# Antibody Fv mutations against a plant SPT4 homolog

The target was the transcription elongation factor SPT4 homolog from Mesangiospermae: MGSAPAQIPTSFGHELRACLRCRLVKTYDQFRDAGCENCPFFKMEEDHERIVEVTTPNFNGIISVMDPSRSWAARWLRIGKFAPGCYTLAVSEPLTEEMQHVCQEERVQYVPPKRM

The starting Fv, numbered sequentially along each chain, was: VH: DVQLQESGPSLVKPSQTLSLTCSVTGDTSRTRSWSWIRKFPGNRLEYMGYVRYSGSTNYNPSLKSRISITRDTSKNQYYLDLNSVTTEDTATYYCANHGLRYWGQGTLVTVSA VL: DIVLTQSPATLSVTPGNSVSLSCRASQSVDKFLHWYQQKSHESPRLLIKYASERASGIPSRFRGRGRGTRFRLSINSVETEDFGMYFCQQFITILYTFGGGTKLEIK

Here is the predicted structure of the unmutated complex.
Amino acid sequence: MGSAPAQIPTSFGHELRACLRCRLVKTYDQFRDAGCENCPFFKMEEDHERIVEVTTPNFNGIISVMDPSRSWAARWLRIGKFAPGCYTLAVSEPLTEEMQHVCQEERVQYVPPKRM
Amino acid sequence: DVQLQESGPSLVKPSQTLSLTCSVTGDTSRTRSWSWIRKFPGNRLEYMGYVRYSGSTNYNPSLKSRISITRDTSKNQYYLDLNSVTTEDTATYYCANHGLRYWGQGTLVTVSA
Amino acid sequence: DIVLTQSPATLSVTPGNSVSLSCRASQSVDKFLHWYQQKSHESPRLLIKYASERASGIPSRFRGRGRGTRFRLSINSVETEDFGMYFCQQFITILYTFGGGTKLEIK
């Protein structure tokens, strides 16, 4: 699985967000312009409400993963099948039920955050 | 490109239901949400509400007892029903995507006896 | 509801001159404010997104600035095609609201 790499955050002066499904970290503007590389079915491009719905500013820790399929850290974080990129260690909230349903319809895996 | 076109009657009598259709072409996304906006005489714009791809809706509270926004995904059409209209509902009605990037041409609806 | 107050209501300008339009929000909308142009018998056209970014195809003479509660739209060297209505719109809340508009007209 040699996926093309996701965008890397390009500016530290822009607001960072993490995808609630795959935990990819990019700026708001990057999500707005190109969406989440692992979750194209969210269709968040140019859609502020969707961006806020499927990404969060409330995340903890960032790790850069250049070869997720061969990284023990990526296996530990359950991102081994996602594109290379920057990922958060944890997000503090789950996807909404409606967006979880979208994942089911698209037949993609969603694992909610542990606890609560 | 995404294109939107409003259609429906241009004249509605008071107490009747105003019903409009928005036809969308050039968009194959199943996840977009679609909005209705109106412009009153005097150039005041009012956001009326939207329908999500799932069929769930959010309405302007000032309209919530009178408004219904629905969809028919097989026809790629979205509908506005506004019940019990008065002359105060005379406006140009627009459909748009939820982000308000793509707008229809608008249709003037006059409410008059 | 977040109230957007635009001023002036009408702005008369000779083509070639520059103008500045104001939009004030009743509470912070951060950068989540758009500007639209609407010419007679046309639908609104997105000009400035996120307070300061020109939408696709918008000439560089249009510039937006602001954050929080105070926003301005500047038009350098107004052209005859620029006359019409200008609206600001907030999208920080689900219930979007628009300003009352500024009419830009030929002097």

All structures and binding effects here were predicted by a model, and experiments might show something different.

## CDR-H2, CDR-H1 and the light-chain loops

Round 1 combined heavy-chain Y50H and R52K with light-chain F91Q, and it came out behind the starting design in the prediction. Originally, heavy-chain Tyr50 hydrogen-bonded to target Glu49, heavy-chain Arg52 formed salt bridges with target Glu49, Glu53 and Glu98, and light-chain Phe91 rested against target His48. The variant could not be placed reliably on the target, and no single mutation could be blamed.

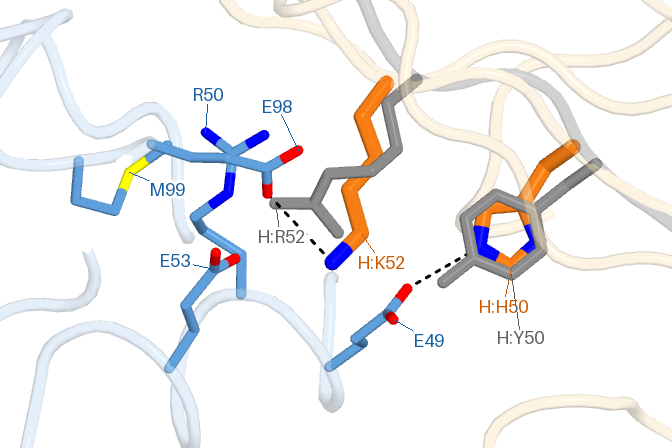
Heavy-chain R52K and Y50H are shown near target Glu49, Arg50, Glu53 and Glu98, with old side chains gray, new ones orange and target residues blue. Throughout, dashed lines are the polar contacts of just the one model drawn; the discussion ignores those that don't recur across predictions.

Round 2 introduced heavy-chain R32D and S33A together with light-chain K31R. Predicted affinity was higher, and this variant became the parent sequence. In CDR-L1, Lys31 had paired with target Asp29; arginine kept that salt bridge and also reached target Glu15, although it lay near the positive target Arg32. Its broad guanidinium group plausibly suited a site between carboxylates. Elsewhere, light-chain Ile94 gained packing against target Glu49, while heavy-chain Ser54 lost its packing against target Glu98. Neither mutated heavy-chain position touched the target consistently before or after, but a contribution from them could not be excluded.

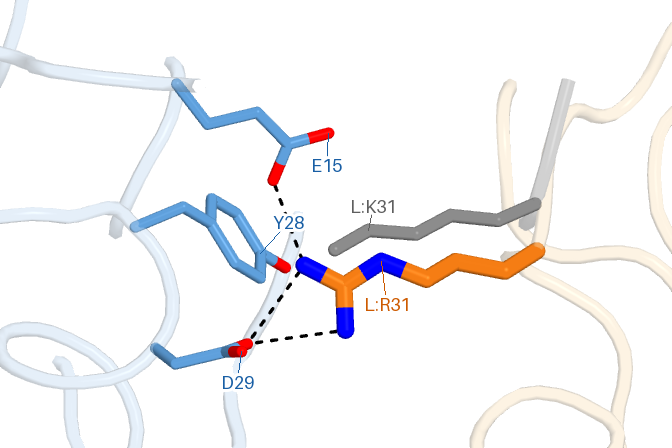
Light-chain K31R is shown with target Glu15, Tyr28 and Asp29.

With heavy-chain R52S in round 3, the modelled interaction got much weaker. In the parent sequence, Arg52 bridged to the helical target residues Glu53 and Glu98 and lay against the latter, despite the nearby target Arg50. Serine offered neither the charge nor the reach for this, which probably explained why no dependable binding arrangement emerged.

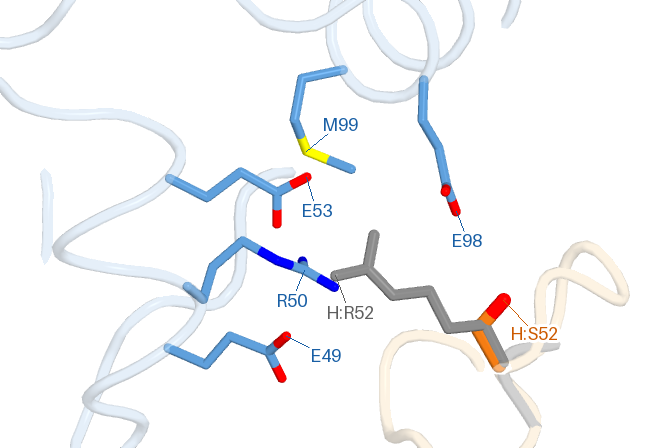
Heavy-chain R52S is overlaid on the parent's pose near target Glu49, Arg50, Glu53 and Glu98.

Round 4 tested light-chain F32T, which lowered predicted affinity. The Phe32 ring in CDR-L1 had contacted both Tyr28 and His48 of the target, whereas threonine reached only His48. Its neighbor, light-chain Arg31, also lost the salt bridge to target Glu15. A small branched side chain apparently could not span the space between the target's rings.

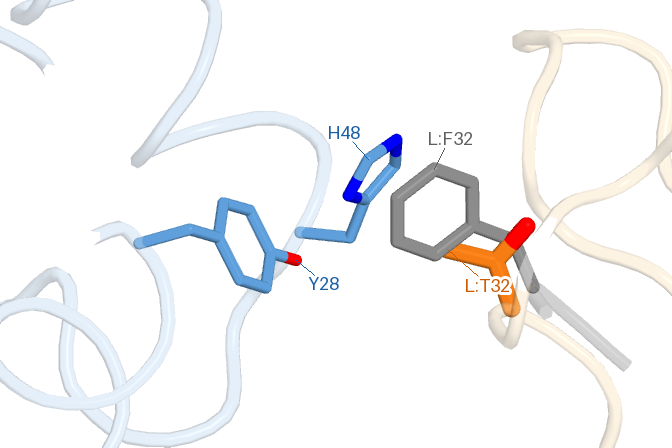
Light-chain F32T is shown with target Tyr28 and His48.

In round 5, heavy-chain R52I came out far behind the parent sequence in the prediction. The model found no convincing placement for the variant. Isoleucine supplied more hydrophobic bulk than serine but was equally unable to pair with target Glu53 and Glu98, suggesting that the position depended on arginine's charge and length.

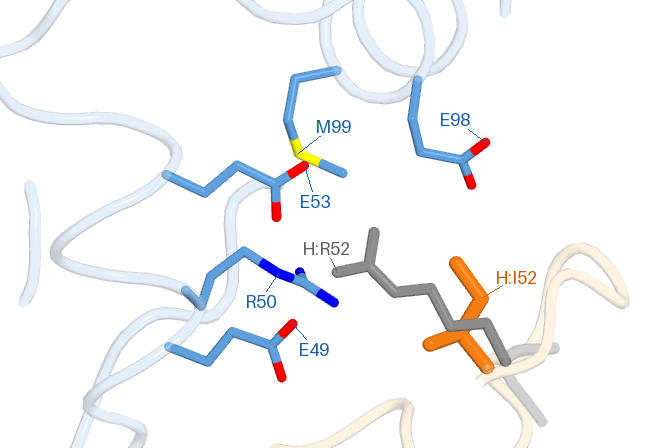
Heavy-chain R52I is shown with target Glu49, Arg50, Glu53 and Glu98.

## CDR-H3 and the target loop around Asp47

Round 6 made the heavy-chain mutation H98I. The modelled interaction got stronger, and the mutation was carried forward. His98 had contacted and hydrogen-bonded to target Glu49; isoleucine gave up the hydrogen bond but fitted against both Asp47 and Glu49. Acidic side chains have nonpolar stems, so shape may have mattered more here than a polar partner.

The surrounding contacts also shifted. Heavy-chain Arg30 gained a salt bridge with target Glu45, heavy-chain Asp32 settled against target Lys43, and heavy-chain Arg52 left target Glu53 and Glu98 to pair with Asp47. Some of the gain may have come from this closer engagement of the target loop.

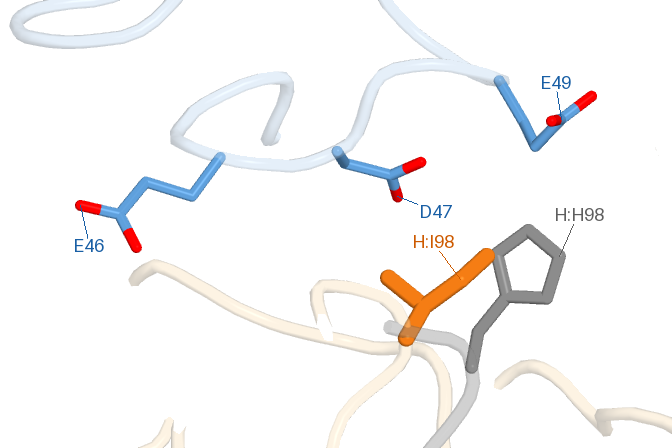
Heavy-chain H98I is shown with target Glu46, Asp47 and Glu49.

## The light chain facing target Asp29 and His48

Light-chain R31Q, in round 7, gave a much lower predicted affinity than the new parent sequence. The salt bridges from Arg31 to target Glu15 and Asp29 disappeared, and glutamine only grazed Tyr28 and Asp29. The heavy-chain contacts rearranged too: Arg30 traded target Glu45 for Glu105, Asp32 left target Lys43, and Arg52 regained target Glu53. A neutral amide seemed unable to replace a positive charge that helped position the whole Fv.

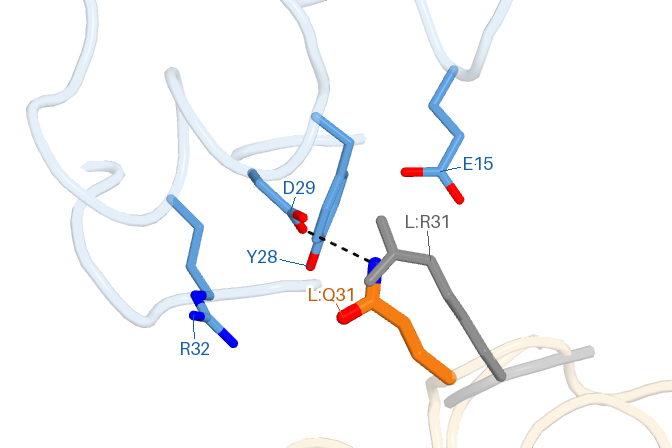
Light-chain R31Q is shown with target Glu15, Tyr28, Asp29 and Arg32.

Round 8 brought light-chain F91N, and the modelled interaction weakened. Phe91 in CDR-L3 had pressed against target His48, which the smaller, polar asparagine hardly reached. Light-chain Arg31 also lost its bridge to target Glu15, and light-chain Tyr50 its hydrogen bond to target Tyr28. The ring therefore appeared to support the surrounding contacts as well as making its own.

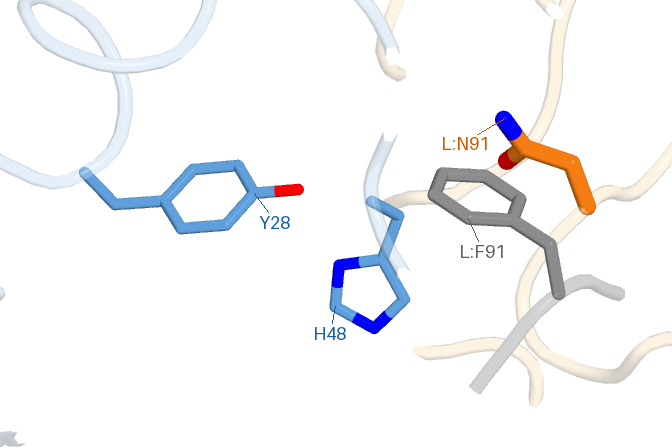
Light-chain F91N is shown with target Tyr28 and His48.

## The heavy-chain loops and the light-chain aromatics

Round 9 joined heavy-chain R30D, A33H and G99I, and the variant fell far behind in the prediction. In the parent sequence, Arg30 formed a salt bridge with target Glu45, while Ala33 and Gly99 lightly brushed target Asp47 and Glu46, respectively. The variant had no well-defined bound position. Repulsion between the new aspartate and Glu45 was one possible cause and crowding by the larger residues another, but the round did not separate them.

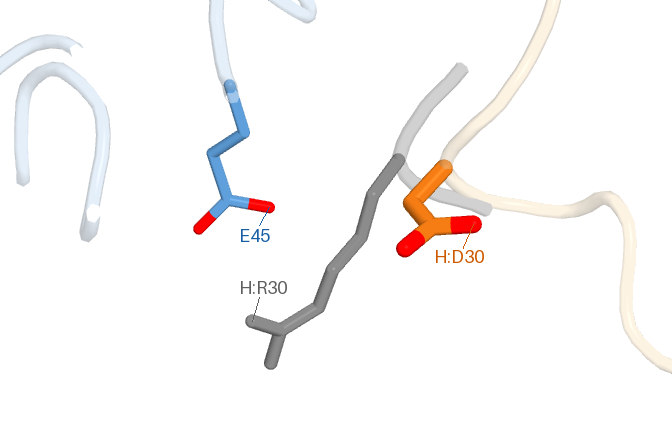
Heavy-chain R30D is overlaid on the parent's pose beside target Glu45.

After heavy-chain T28V in round 10, predicted affinity was about the same, and the parent sequence was kept. Thr28 in CDR-H1 had made only marginal contact with target Lys43, and valine made no lasting contact. Exchanging a hydroxyl for a methyl group seemed to matter little at this edge of the interface.

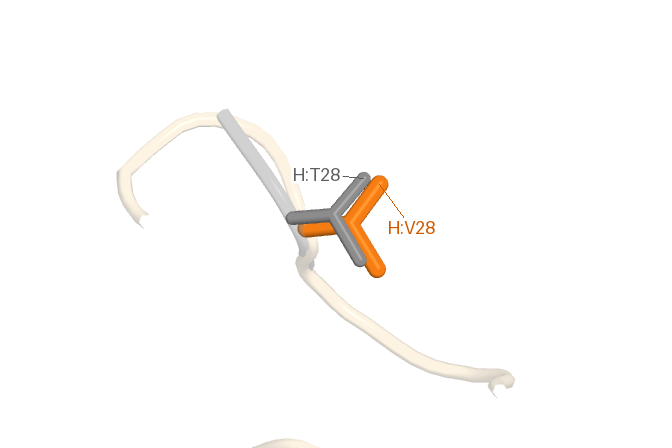
Heavy-chain T28V is shown, with no target residue near enough to draw.

Round 11 combined heavy-chain S56Y with light-chain F32Y and F91V. The modelled interaction became far weaker. Beforehand, Ser56 had skimmed target Glu98, both phenylalanines had contacted target His48, and Phe32 had also met target Tyr28; afterwards, the complex was too uncertain to read. A cost from removing the ring at position 91 would have agreed with round 8, although either new tyrosine could also have contributed.

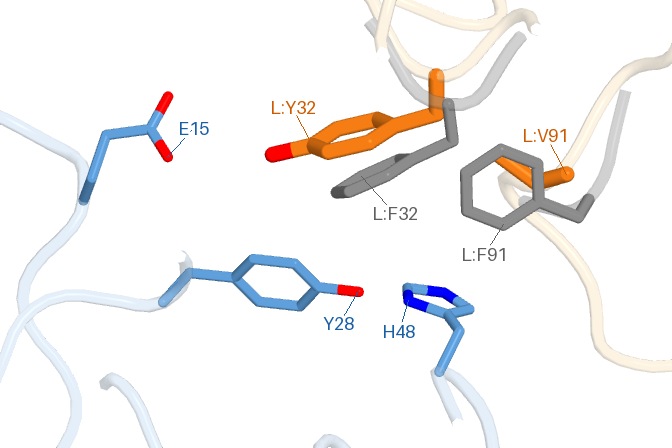
Light-chain F32Y and F91V are overlaid on the parent's pose near target Glu15, Tyr28 and His48.

Heavy-chain T28H, in round 12, came out roughly level with the parent sequence in the prediction and was not adopted. Histidine found no steady partner in place of threonine's faint contact with target Lys43. Together with the valine result, this suggested that position 28 contributed little.

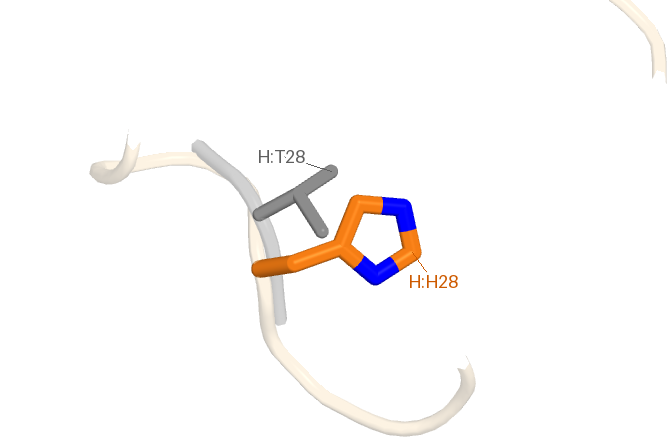
Heavy-chain T28H is shown, with no target residue within drawing distance.

In round 13, heavy-chain R52Y and I98Y were made alongside light-chain F91I, and predicted affinity dropped sharply. The mutations removed the arginine paired with target Asp47, the isoleucine fitted against target Asp47 and Glu49, and the ring beside target His48. No trustworthy pose showed what the replacements did. Losses at positions 52 and 91 were consistent with earlier rounds, but the effect of Tyr98 itself remained unknown.

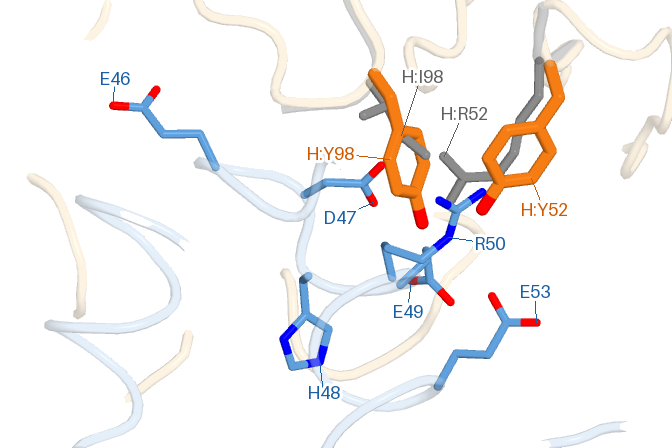
Heavy-chain R52Y and I98Y are overlaid on the parent's pose near target Glu46, Asp47, His48, Glu49, Arg50 and Glu53.

## CDR-H2 and CDR-L3 around target Glu49

Round 14 tested heavy-chain S56R, which came out ahead in the prediction and joined the parent sequence. Where serine had scarcely reached target Glu98, arginine lay against it and formed salt bridges with Glu49, Glu53 and Glu98. Heavy-chain Tyr50 and Arg52 also gained a hydrogen bond and a salt bridge, respectively, to target Glu49, while light-chain Tyr96 lost its hydrogen bond to that residue. Arg56 thus took up the glutamates that Arg52 had left in round 6, which apparently outweighed its closeness to the positive target Arg50.

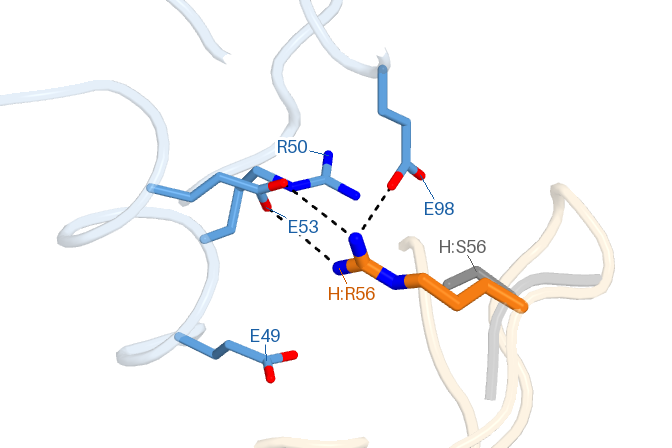
Heavy-chain S56R is shown with target Glu49, Arg50, Glu53 and Glu98.

Light-chain Y96K, in round 15, left the modelled interaction essentially unchanged and was not retained. By then Tyr96 had no persistent contact with the target, and lysine formed none either. An added positive charge seemed to bring no benefit without an acidic partner.

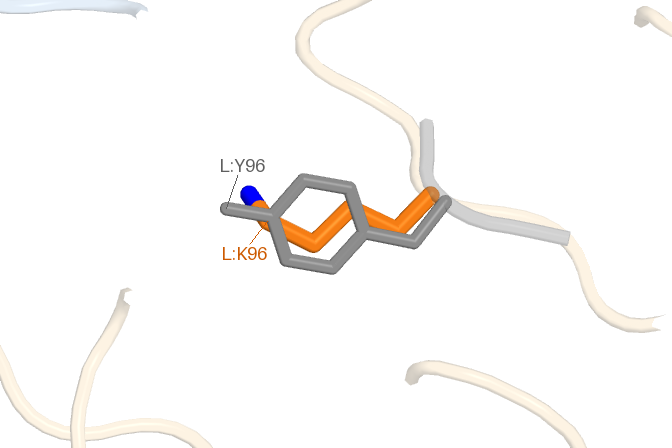
Light-chain Y96K is shown, with no target residue close enough to appear.

Round 16 introduced heavy-chain R56M, and predicted affinity was lower. Methionine, long and flexible but uncharged, lost the salt bridges to target Glu49, Glu53 and Glu98 and kept only a glancing contact with Glu98. This pointed to charge, beyond length alone, as the source of arginine's advantage.

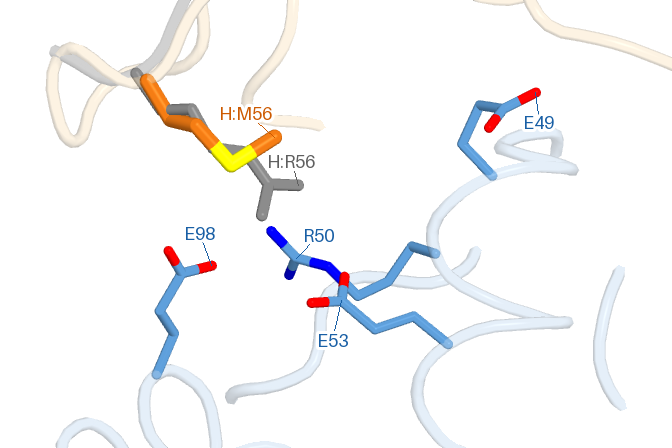
Heavy-chain R56M is shown with target Glu49, Arg50, Glu53 and Glu98.

With light-chain I94P in round 17, the prediction was about even, and the parent sequence stood. Ile94 had rested against target Glu49, which proline hardly touched, and heavy-chain Tyr50 also lost its packing there. The contacts did not explain why these losses had so little effect.

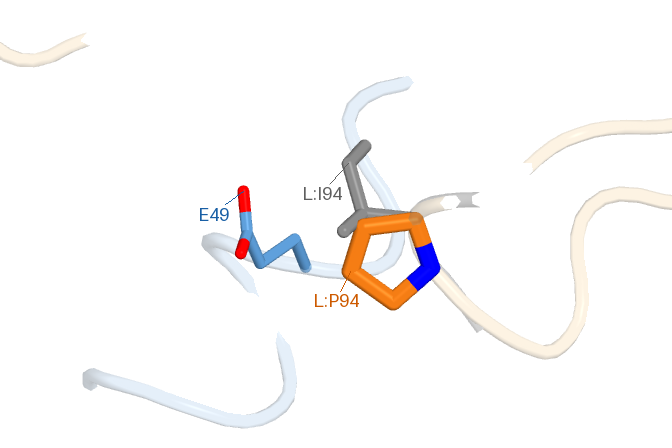
Light-chain I94P is shown with target Glu49.

## The whole interface

The best design overall came from round 14 and carried heavy-chain R32D, S33A, S56R and H98I with light-chain K31R. It came out far ahead of the starting design in the prediction, and its interface was modelled with moderate confidence.

Its sequence was: VH: DVQLQESGPSLVKPSQTLSLTCSVTGDTSRTDAWSWIRKFPGNRLEYMGYVRYSGRTNYNPSLKSRISITRDTSKNQYYLDLNSVTTEDTATYYCANIGLRYWGQGTLVTVSA VL: DIVLTQSPATLSVTPGNSVSLSCRASQSVDRFLHWYQQKSHESPRLLIKYASERASGIPSRFRGRGRGTRFRLSINSVETEDFGMYFCQQFITILYTFGGGTKLEIK

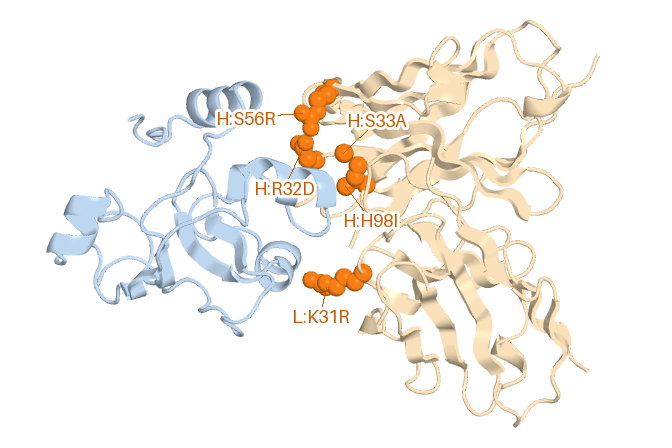
The final complex is shown with the target pale blue, the binder pale orange and side chains that differ from the start as orange spheres.

The predictions favored long, positive side chains placed directly against the target's acidic groups. Heavy-chain Arg56 met target Glu49, Glu53 and Glu98, heavy-chain Arg52 met target Asp47 and Glu49, and light-chain Arg31 met target Glu15 and Asp29. Heavy-chain Arg30 and Asp32 added salt bridges to target Glu45 and Arg50, respectively, though neither position was tested alone.

For packing, the predictions favored phenylalanine at light-chain positions 32 and 91, beside the target's Tyr28 and His48 patch, and isoleucine over histidine at heavy-chain position 98. Heavy-chain position 28 and light-chain positions 94 and 96 tolerated the mutations tried without gaining from them. The changes to avoid, as far as the predictions went, were removing the charge at heavy-chain 52, heavy-chain 56 or light-chain 31, and replacing light-chain Phe32 or Phe91 with a small polar residue.